# Mutating an antibody Fv against the UPF0102 protein DRP83_02720

The target is DRP83_02720, a UPF0102 protein from Planctomycetota, and the sequence used here may be one domain of it. The binding site spans an arginine-rich helix, neighbouring strands and nearby loops.

Target sequence: MWPFGPSRRQSQTPAGKPSRVPPDGQLGPRGEKLACRYLRRAGMKILARNYRCPAGEADILALDRIGAEQVLVFVEVKTRSGRRYTEPESAVNAAKQRKLRGIANYYLAAHQARVLAVRFDVVAIVIPPGGKPDIRHIPGAFE

Starting antibody Fv: VH: QVQLVQSGAEVKKPGASVKVSCKAFGYTFTDHSIHWVRQAPGQGLEWVGWIYPGDGDTNYAQKFQGRVTMTRDTSISTAYMELSRLRSDDTAVYYCARTVGAYGLFDIWGQGTMVTVSS VL: DIQMTQSPSSVSASVGDRVTIACRASESIYKALNWYQQRPGKAPQLLIYAASTLASGVPSRFSGSGSGTDFTLTINSLQPEDFATYYCQQTLKPPFTFGGGTKLEIK

The predicted pose of the binder on its target:
């Protein structure tokens, strides 16, 4: 029987320097919540958060509508606490891209929705210490 | 038919406040953000801010922070922009616009409200 | 804030001409760039979104291109109704800034 103990938060900052950034365990979920609100405010419908299937997990599934066209959107949320050591905000490595395409194929088959166009977006969020979140939405970051 | 209808022209003195309304028709008001954009005579377009009618959340351009307040009344599908401590360089047409989708399209615009600030 | 610079500020052209308008962002905005047309005394109207996608009902003589920082609006075979002012707008992040505009005049 596994005993339950209190959770402990740990700083991700290298040894020798205190950090005011949120612990990793809260940064990701906070970023995803911010992303969902941002996307909804853009007029997108959130279909699922943390969508899981045999092909993997996607952060956010949403529906985008422009005129008569509906687009199924798989959103990767990238959250960080500062601007040091930055890579391109739109970057999603090849392995993750393949995984997301597999998730999209599974979803379309499982919901008999193969007629929908598919798009892959990135929402990049910087949450500086003591500052307001900086949210950038990059539609169609990869194909 | 989808449209946004704004309140009429206003003439104000420096230091006063103005409140412009934007009433939505033909769509679910709470589903789309309303953005405010102004245009001084003979000048370009300037983004003021947005309000999301679903929860009342707002985002203002830094230039207007502390002077602008955006609100809405969901019972009458109406958004408002109030600008305080008016100056002569606030003279402009103020537009409201609806956004659609991830690309931030302003697909429907109000007719504009002329606000004139003069001594 | 992301600054958007349009050039030229005005263009004189004749019906049938090809006109090109440039828009530059102060940092990469990927393809988060919309174009609007504004006739005198009227509200702006959406022309192009996502840098290159025509809005519904927009004639095919309009086209947009670019990504990153440099964008172009092209009007092929200018028509009388095309004399207006054109604005680009970035939609990557707030504030959603506009370019200074390009006034297209008949001559």
């Amino acid at each position: 029987m596994w005993p339950f103990g209190p959770s402990r938060r740990q700083s991700q900052t290298p040894a020798g320097k205190p950090s005011r950034v949120p612990p990793d365990g809260q940064l990701g979920p906070r970023g995803e919540k911010l992303a969902c609100r941002y996307l909804r405010r853009a007029g997108m419908k959130i279909l699922a958060r943390n969508y899981r299937c045999p092909a993997g997990e996607a952060d956010i599934l949403a529906l985008d509508r422009i005129g008569a066209e509906q687009v199924l959107v798989f959103v990767e949320v990238k959250t960080r606490s500062g601007r040091r050591y930055t890579e391109p905000e739109s970057a999603v490595n090849a392995a993750k891209q393949r995984k997301l395409r597999g998730i999209a194929n599974y979803y379309l088959a499982a919901h008999q929705a193969r007629v929908l166009a598919v798009r892959f977006d990135v929402v990049a969020i910087v949450i500086p210490p003591g500052g307001k979140p900086d949210i950038r939405h990059i539609p169609g970051a990869f194909e | 038919q989808v449209q946004l209808v704004q309140s009429g022209a206003e003439v104000k003195k420096p230091g006063a406040s103005v409140k412009v309304s934007c009433k939505a028709f033909g769509y679910t008001f709470t589903d789309h953000s309303i953005h405010w954009v102004r245009q001084a005579p003979g000048q370009g377009l300037e983004w003021v801010g947005w309000i999301y009618p679903g929860d009342g959340d707002t985002n203002y351009a830094q230039k207007f922070q502390g002077r602008v307040t955006m609100t809405r009344d969901t019972s009458i599908s109406t958004a408002y922009m109030e600008l305080s401590r008016l100056r002569s360089d606030d003279t402009a047409v103020y537009y409201c616009a609806r956004t659609v989708g991830a690309y931030g399209l302003f697909d429907i615009w109000g007719q504009g409200t002329m606000v004139t600030v003069s001594s | 804030d992301i600054q958007m610079t349009q050039s030229p500020s005005s263009v004189s052209a004749s019906v049938g001409d090809r006109v090109t308008i440039a828009c530059r962002a102060s940092e990469s905005i990927y393809k988060a760039l919309n174009w609007y047309q504004q006739r005198p005394g009227k509200a702006p109207q959406l022309l192009i979104y996502a840098a290159s996608t025509l809005a519904s009902g927009v004639p095919s003589r309009f086209s947009g291109s670019g990504s990153g920082t440099d964008f172009t609006l092209t009007i092929n075979s200018l028509q009388p109704e095309d004399f207006a002012t054109y604005y680009c707008q970035q939609t990557l992040k707030p504030p959603f800034t506009f370019g200074g505009g390009t006034k297209l005049e008949i001559k």

All structures and binding outcomes here are computed, and none is measured. The prefixes H: and L: mark the binder's heavy and light chains, and residues without a prefix belong to the target. Numbering runs sequentially along each chain.

In the starting model, H:Trp50, H:Tyr52, H:Asp55 and H:Asp57 surround Arg41 of the helix. CDR-H3 reaches Ala42, Asp64, Ile66 and Pro139, while the light chain lies over the strand from Asp134 to Ile138. Each mutant is built on the best design so far, the current lead, and compared with it.

## H:Tyr103→Glu + H:Leu105→Tyr

For H:Tyr103→Glu + H:Leu105→Tyr, the predicted outcome is a large loss of affinity. Both positions lie in CDR-H3. In the current lead, H:Tyr103 rests against Ile66, Arg119 and Pro139, while H:Leu105 only grazes Ile66.

The mutant cannot be placed reliably on the target, so its contacts are unknown. Glutamate may be a poor substitute for a ring lying against isoleucine and proline, even with an arginine nearby, but the bulkier H:Tyr105 could also be responsible. Neither mutation is kept.

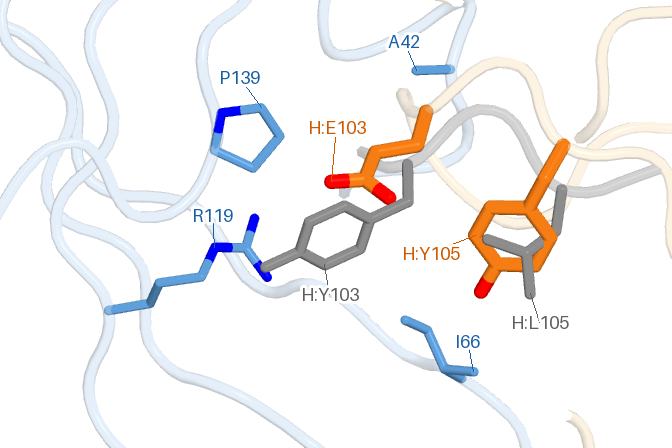
H:Tyr103→Glu + H:Leu105→Tyr laid onto the earlier design's pose, with old side chains in gray, new ones in orange and target Ala42, Ile66, Arg119 and Pro139 in blue. Only one of the repeated predictions is pictured each time, with dashes for its possible hydrogen bonds; some don't hold up in repeat predictions, and the text doesn't count them.

## H:Val100→Tyr + L:Leu92→Asp

The computed binding verdict on H:Val100→Tyr + L:Leu92→Asp is that it is much worse. In CDR-H3, H:Val100 only brushes Ala42 and Arg65, whereas the tyrosine lies against Arg65 and Ile66 and hydrogen-bonds to the backbone of Arg65 and Gly67. In CDR-L3, L:Asp92 keeps the leucine's contact with Arg136 and adds salt bridges to it and to Arg84.

Elsewhere, H:Asp57 gains a bridge to Arg37 and L:Lys93 no longer holds its charge near Arg136, but L:Glu27 loses its bridge to Arg136 and L:Tyr30 leaves Ser90. These contacts do not readily explain so large a loss, a reminder that new polar bonds need not add up to a better design. The pair is dropped.

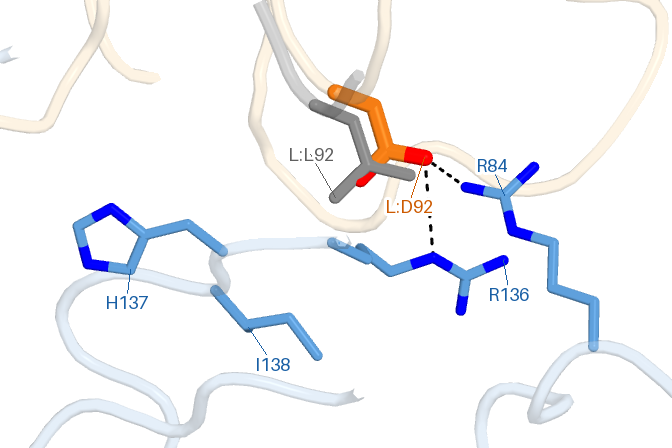
L:Leu92→Asp with target Arg84, Arg136, His137 and Ile138.

## H:Ser33→Asp

The binder carrying H:Ser33→Asp is predicted to fall far short of the current lead in binding the target. H:Ser33, in CDR-H1, hydrogen-bonds to the backbone of Arg41, and the mutant yields no trustworthy model of the complex.

An acid near an arginine can look attractive, but the serine's partner is the main chain. A hydroxyl can donate a hydrogen bond and a charged carboxylate cannot, which may contribute to the loss. Serine stays.

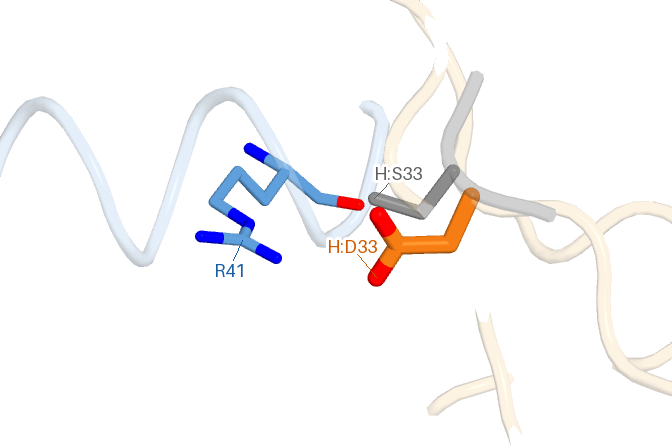
H:Ser33→Asp with target Arg41.

## H:Asp55→Gly + L:Tyr30→Val

If H:Asp55→Gly + L:Tyr30→Val goes ahead, the current lead is expected to remain by far the better binder. H:Asp55 in CDR-H2 forms a salt bridge with Arg41, and L:Tyr30 in CDR-L1 sits against Ser90 and Ile138.

The mutant's position on the target is uncertain. Glycine removes the charge and valine lacks the ring's reach, so both sides of the interface may suffer, though their shares cannot be separated. Both mutations are discarded.

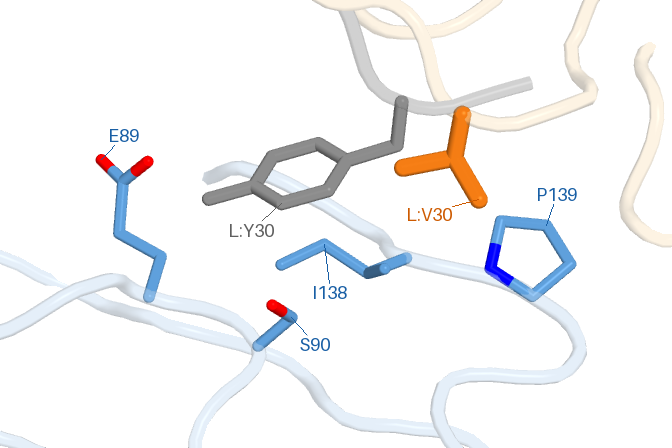
L:Tyr30→Val with target Glu89, Ser90, Ile138 and Pro139.

## H:Ser33→Asn

The H:Ser33→Asn mutant is modelled as an impaired binder. Asparagine leans on Arg41 but does not reproduce the serine's hydrogen bond to its backbone.

Because asparagine is neutral and can donate hydrogen bonds, charge alone cannot account for both results at this position. The likelier reading is that the spot suits a short side chain with a well-placed hydroxyl. Serine is retained.

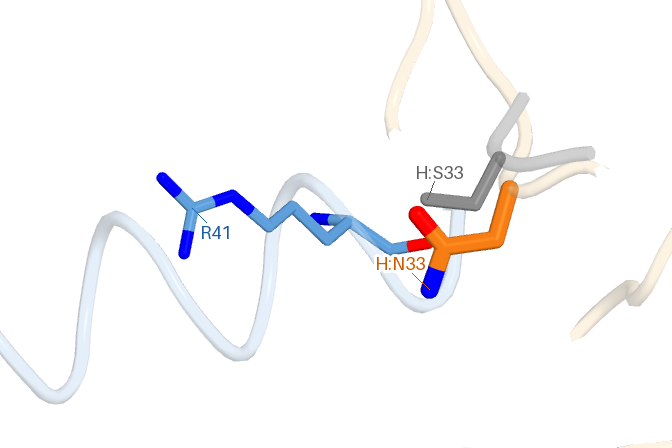
H:Ser33→Asn with target Arg41.

## H:Asp31→His + H:Asp57→Gln

For H:Asp31→His + H:Asp57→Gln, the prediction is a steep drop in affinity. H:Asp31 in CDR-H1 makes only glancing contact with Arg40 and Gly43. H:Asp57 in CDR-H2 lies against Arg41 and forms a salt bridge with it.

No dependable pose emerges for the mutant. Removing two acids beside an arginine-rich helix plausibly weakens the attraction, but neither mutation can be blamed individually. The current lead is unchanged.

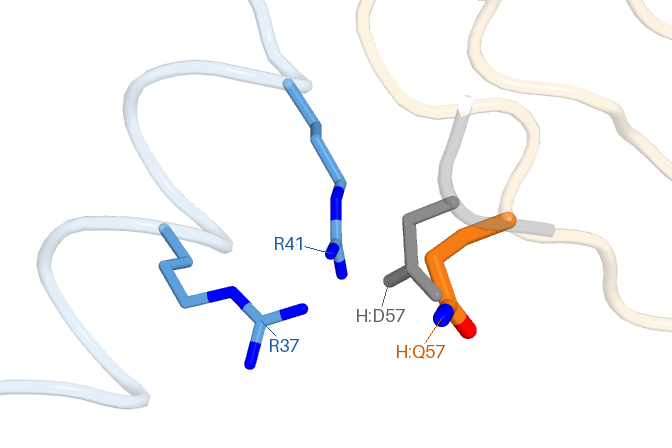
H:Asp57→Gln with target Arg37 and Arg41.

## L:Tyr30→Gln

With L:Tyr30→Gln, the binder underperforms the current lead in predicted binding. Where tyrosine covers Ser90 and Ile138, glutamine scarcely reaches Ile138. The binder also shifts on the target, and L:Glu27 loses its salt bridge to Arg136.

A flexible polar chain seems unable to replace the broad face of the ring, which may help position the whole loop. The mutation is not kept.

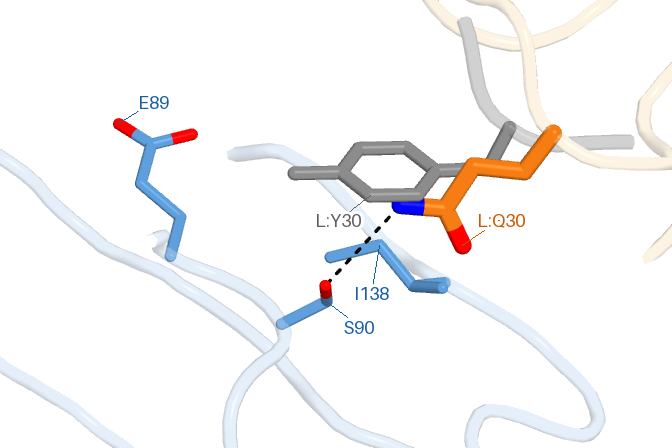
L:Tyr30→Gln with target Glu89, Ser90 and Ile138.

## L:Tyr30→Met

If L:Tyr30→Met is made, the current lead is again predicted to be the better binder. Methionine holds on to Ile138 but gives up Ser90. The pose moves, and H:Asp55 and H:Asp57 both gain salt bridges to Arg37 without rescuing the result.

Taken with glutamine and the paired valine, this suggests that the ring's size and shape matter beyond hydrophobicity alone. Tyrosine stays.

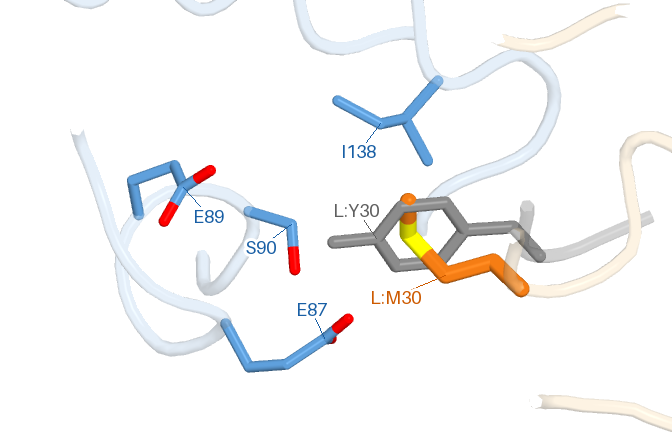
L:Tyr30→Met with target Glu87, Glu89, Ser90 and Ile138.

## H:Thr99→Ser + L:Ala32→Asn

The H:Thr99→Ser + L:Ala32→Asn mutant is computed to be an improved binder. At H:99 in CDR-H3, threonine and serine alike only skim Arg41. In CDR-L1, L:Ala32 has no consistent partner, whereas asparagine reaches the backbone of His137 and hydrogen-bonds to it. Meanwhile, H:Tyr103 loses its contact with Arg119.

An amide is well suited to pairing with exposed strand backbone, so the new bond is a plausible source of the gain, although neither mutation is tested alone. Both are carried forward in the new current lead.

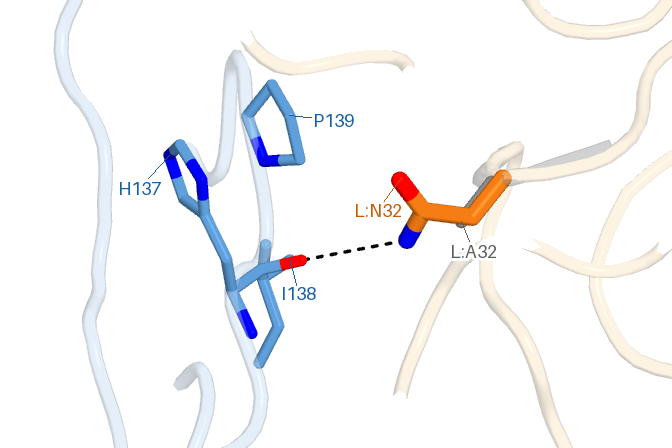
L:Ala32→Asn with target His137, Ile138 and Pro139.

## L:Tyr49→Arg + L:Phe96→Met

For L:Tyr49→Arg + L:Phe96→Met, the predicted result is a large loss of affinity. At framework position L:49, arginine preserves the tyrosine's contact with Ile66 and adds a salt bridge to Glu69. In CDR-L3, the faint contact of L:Phe96 with Tyr38 disappears with methionine. H:Ala102 also comes away from Pro139.

Both mutated positions typically lie where the light chain supports CDR-H3, so replacing their rings may unsettle that loop by more than a salt bridge can repay. The pair is rejected.

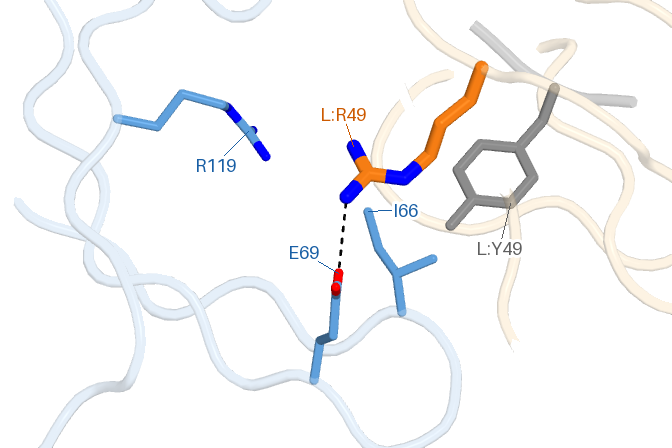
L:Tyr49→Arg with target Ile66, Glu69 and Arg119.

## L:Glu27→Asp + L:Leu92→Thr

The verdict on L:Glu27→Asp + L:Leu92→Thr is that modelled binding holds about steady. The shorter acid in CDR-L1 still bridges to Arg136. Threonine, like leucine, lies against Arg136, and its backbone hydrogen-bonds to that of His137. L:Asn32 picks up a contact with Pro139.

Both replacements appear to do the jobs of the originals, which may explain the tie. With no clear gain, they are not adopted.

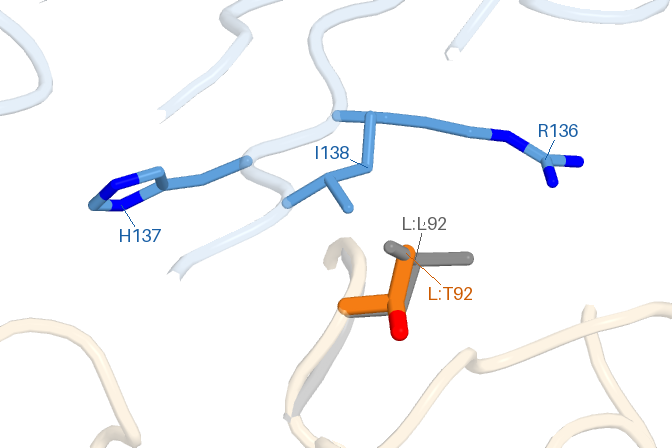
L:Leu92→Thr with target Arg136, His137 and Ile138.

## L:Pro94→Leu + L:Phe96→Trp

The binder carrying L:Pro94→Leu + L:Phe96→Trp roughly matches the current lead in predicted binding. L:Pro94 in CDR-L3 rests on Tyr38, while leucine finds no lasting contact. Tryptophan at L:96 grazes Tyr38 just as phenylalanine does.

The proline's contact therefore seems dispensable, unless the larger ring compensates in a way the contacts do not show. Neither mutation is carried forward.

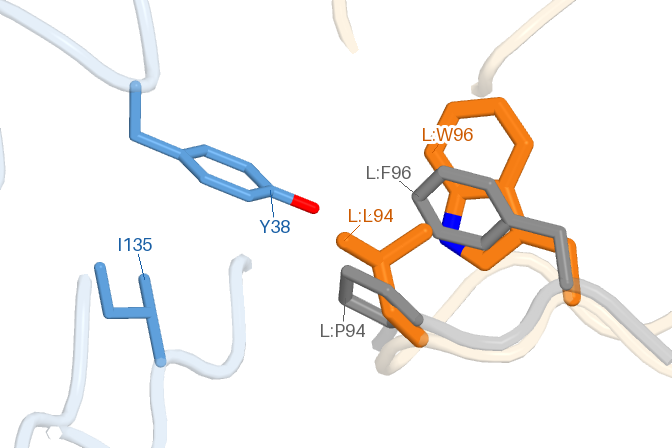
L:Pro94→Leu + L:Phe96→Trp with target Tyr38 and Ile135.

## L:Lys93→Asn

If L:Lys93→Asn goes ahead, the mutant is expected to bind about as well as the current lead. L:Lys93 in CDR-L3 forms a salt bridge with Asp134, but lying against Arg136 brings two positive charges together. Asparagine stays against Arg136 without that repulsion and hydrogen-bonds to Asp134 and the backbone of Ile135. Elsewhere, H:Ser33 gains a main-chain hydrogen bond with Arg41, and H:Asp55 a salt bridge with Arg37.

The lost ion pair and the various gains may roughly cancel. Lysine remains.

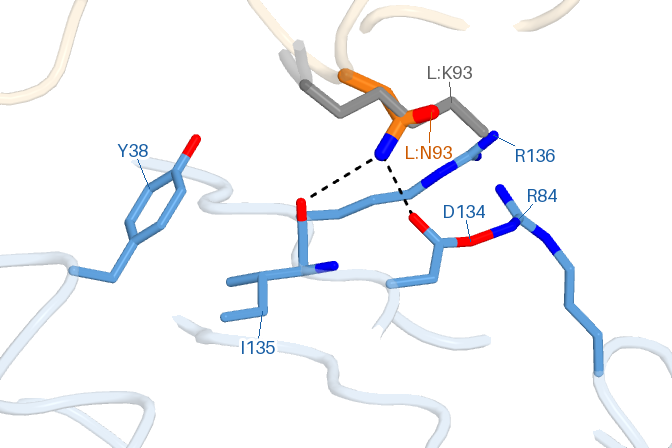
L:Lys93→Asn with target Asp134, Ile135 and Arg136, along with Tyr38 and Arg84.

## H:Gly104→Leu

The H:Gly104→Leu mutant is predicted to be a better binder. Glycine at this CDR-H3 position makes no stable contact with the target, while leucine settles against Ala42 of the helix. L:Tyr49 loses its contact with Ile66.

This mutation comes alone, so the gain belongs to it. Leucine probably helps by covering a small nonpolar patch, and replacing glycine may also stiffen the loop. The mutant becomes the current lead.

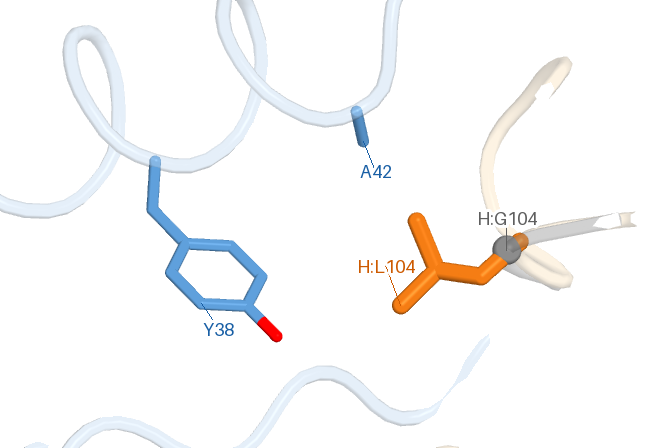
H:Gly104→Leu with target Tyr38 and Ala42.

## H:Asp57→Tyr + L:Pro94→Arg

For H:Asp57→Tyr + L:Pro94→Arg, the predicted outcome is essentially no change in affinity. In the current lead, H:Asp57 bridges to Arg37 and Arg41, whereas tyrosine simply lies against Arg41. Arginine at L:94 contacts Tyr38, as proline does.

H:Asp55 takes up a salt bridge with Arg41, H:Tyr103 hydrogen-bonds to the backbone of Pro139, and L:Tyr49 returns to Ile66. In exchange, L:Leu92 loses a backbone bond with His137 and L:Lys93 its bridge to Asp134. The changes seem to balance, with a neighbouring acid perhaps standing in for H:Asp57. The pair is not kept.

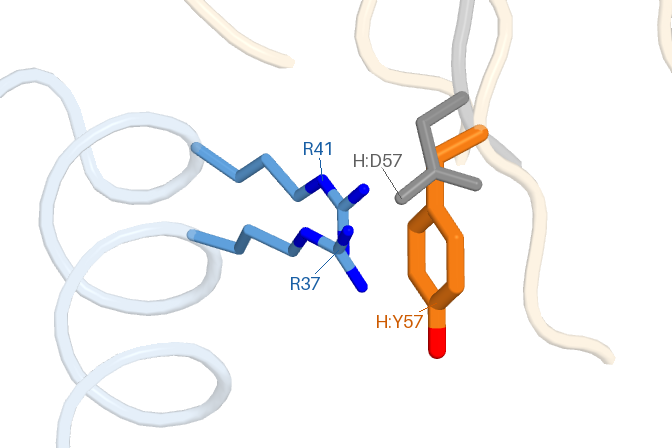
H:Asp57→Tyr with target Arg37 and Arg41.

## The final design

The best design overall carries H:Thr99→Ser + H:Gly104→Leu + L:Ala32→Asn. It is predicted to bind far better than the starting Fv, and its interface is modelled with confidence.

Final sequence: VH: QVQLVQSGAEVKKPGASVKVSCKAFGYTFTDHSIHWVRQAPGQGLEWVGWIYPGDGDTNYAQKFQGRVTMTRDTSISTAYMELSRLRSDDTAVYYCARSVGAYLLFDIWGQGTMVTVSS VL: DIQMTQSPSSVSASVGDRVTIACRASESIYKNLNWYQQRPGKAPQLLIYAASTLASGVPSRFSGSGSGTDFTLTINSLQPEDFATYYCQQTLKPPFTFGGGTKLEIK

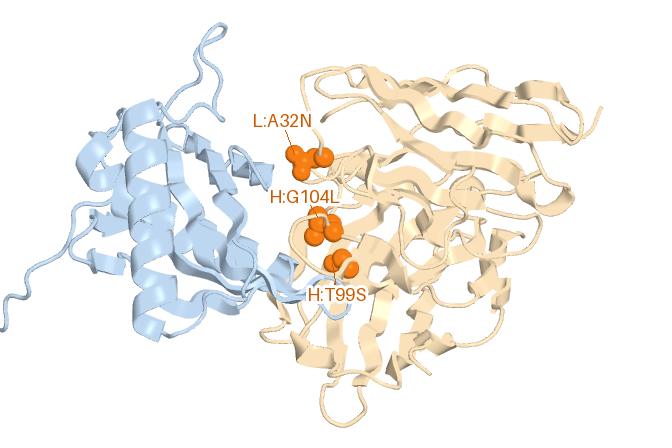
The whole final complex, with the target in pale blue, the binder in pale orange and the side chains that differ from the start as orange spheres.

## What this target wants from a binder

At the helix, the predictions favor aromatic rings and negative charge around Arg41, supplied by H:Trp50, H:Tyr52 and H:Asp57, with a small hydroxyl at H:33 for its backbone. In CDR-H3, they favor leucine at H:104 against Ala42 and keeping H:Tyr103 against Pro139, beside the backbone bonds from H:Gly101 to Ala42 and from H:Ala102 to Asp64.

Along the strand, they favor tyrosine at L:30 over Ser90 and Ile138, and accept either acid at L:27 facing Arg136. L:Asn32 is favored together with H:Ser99, although its bond to His137 is not among the final model's main contacts. Positions L:92 to L:94 tolerate some variety.

The predictions argue against enlarging or charging H:Ser33 and against replacing the ring at L:30. From paired mutations, they also caution against stripping several acids from beside the helix or removing aromatic rings in and around CDR-H3. An added salt bridge is not enough reason to keep a mutation, since several mutants gain one and are still predicted to bind worse.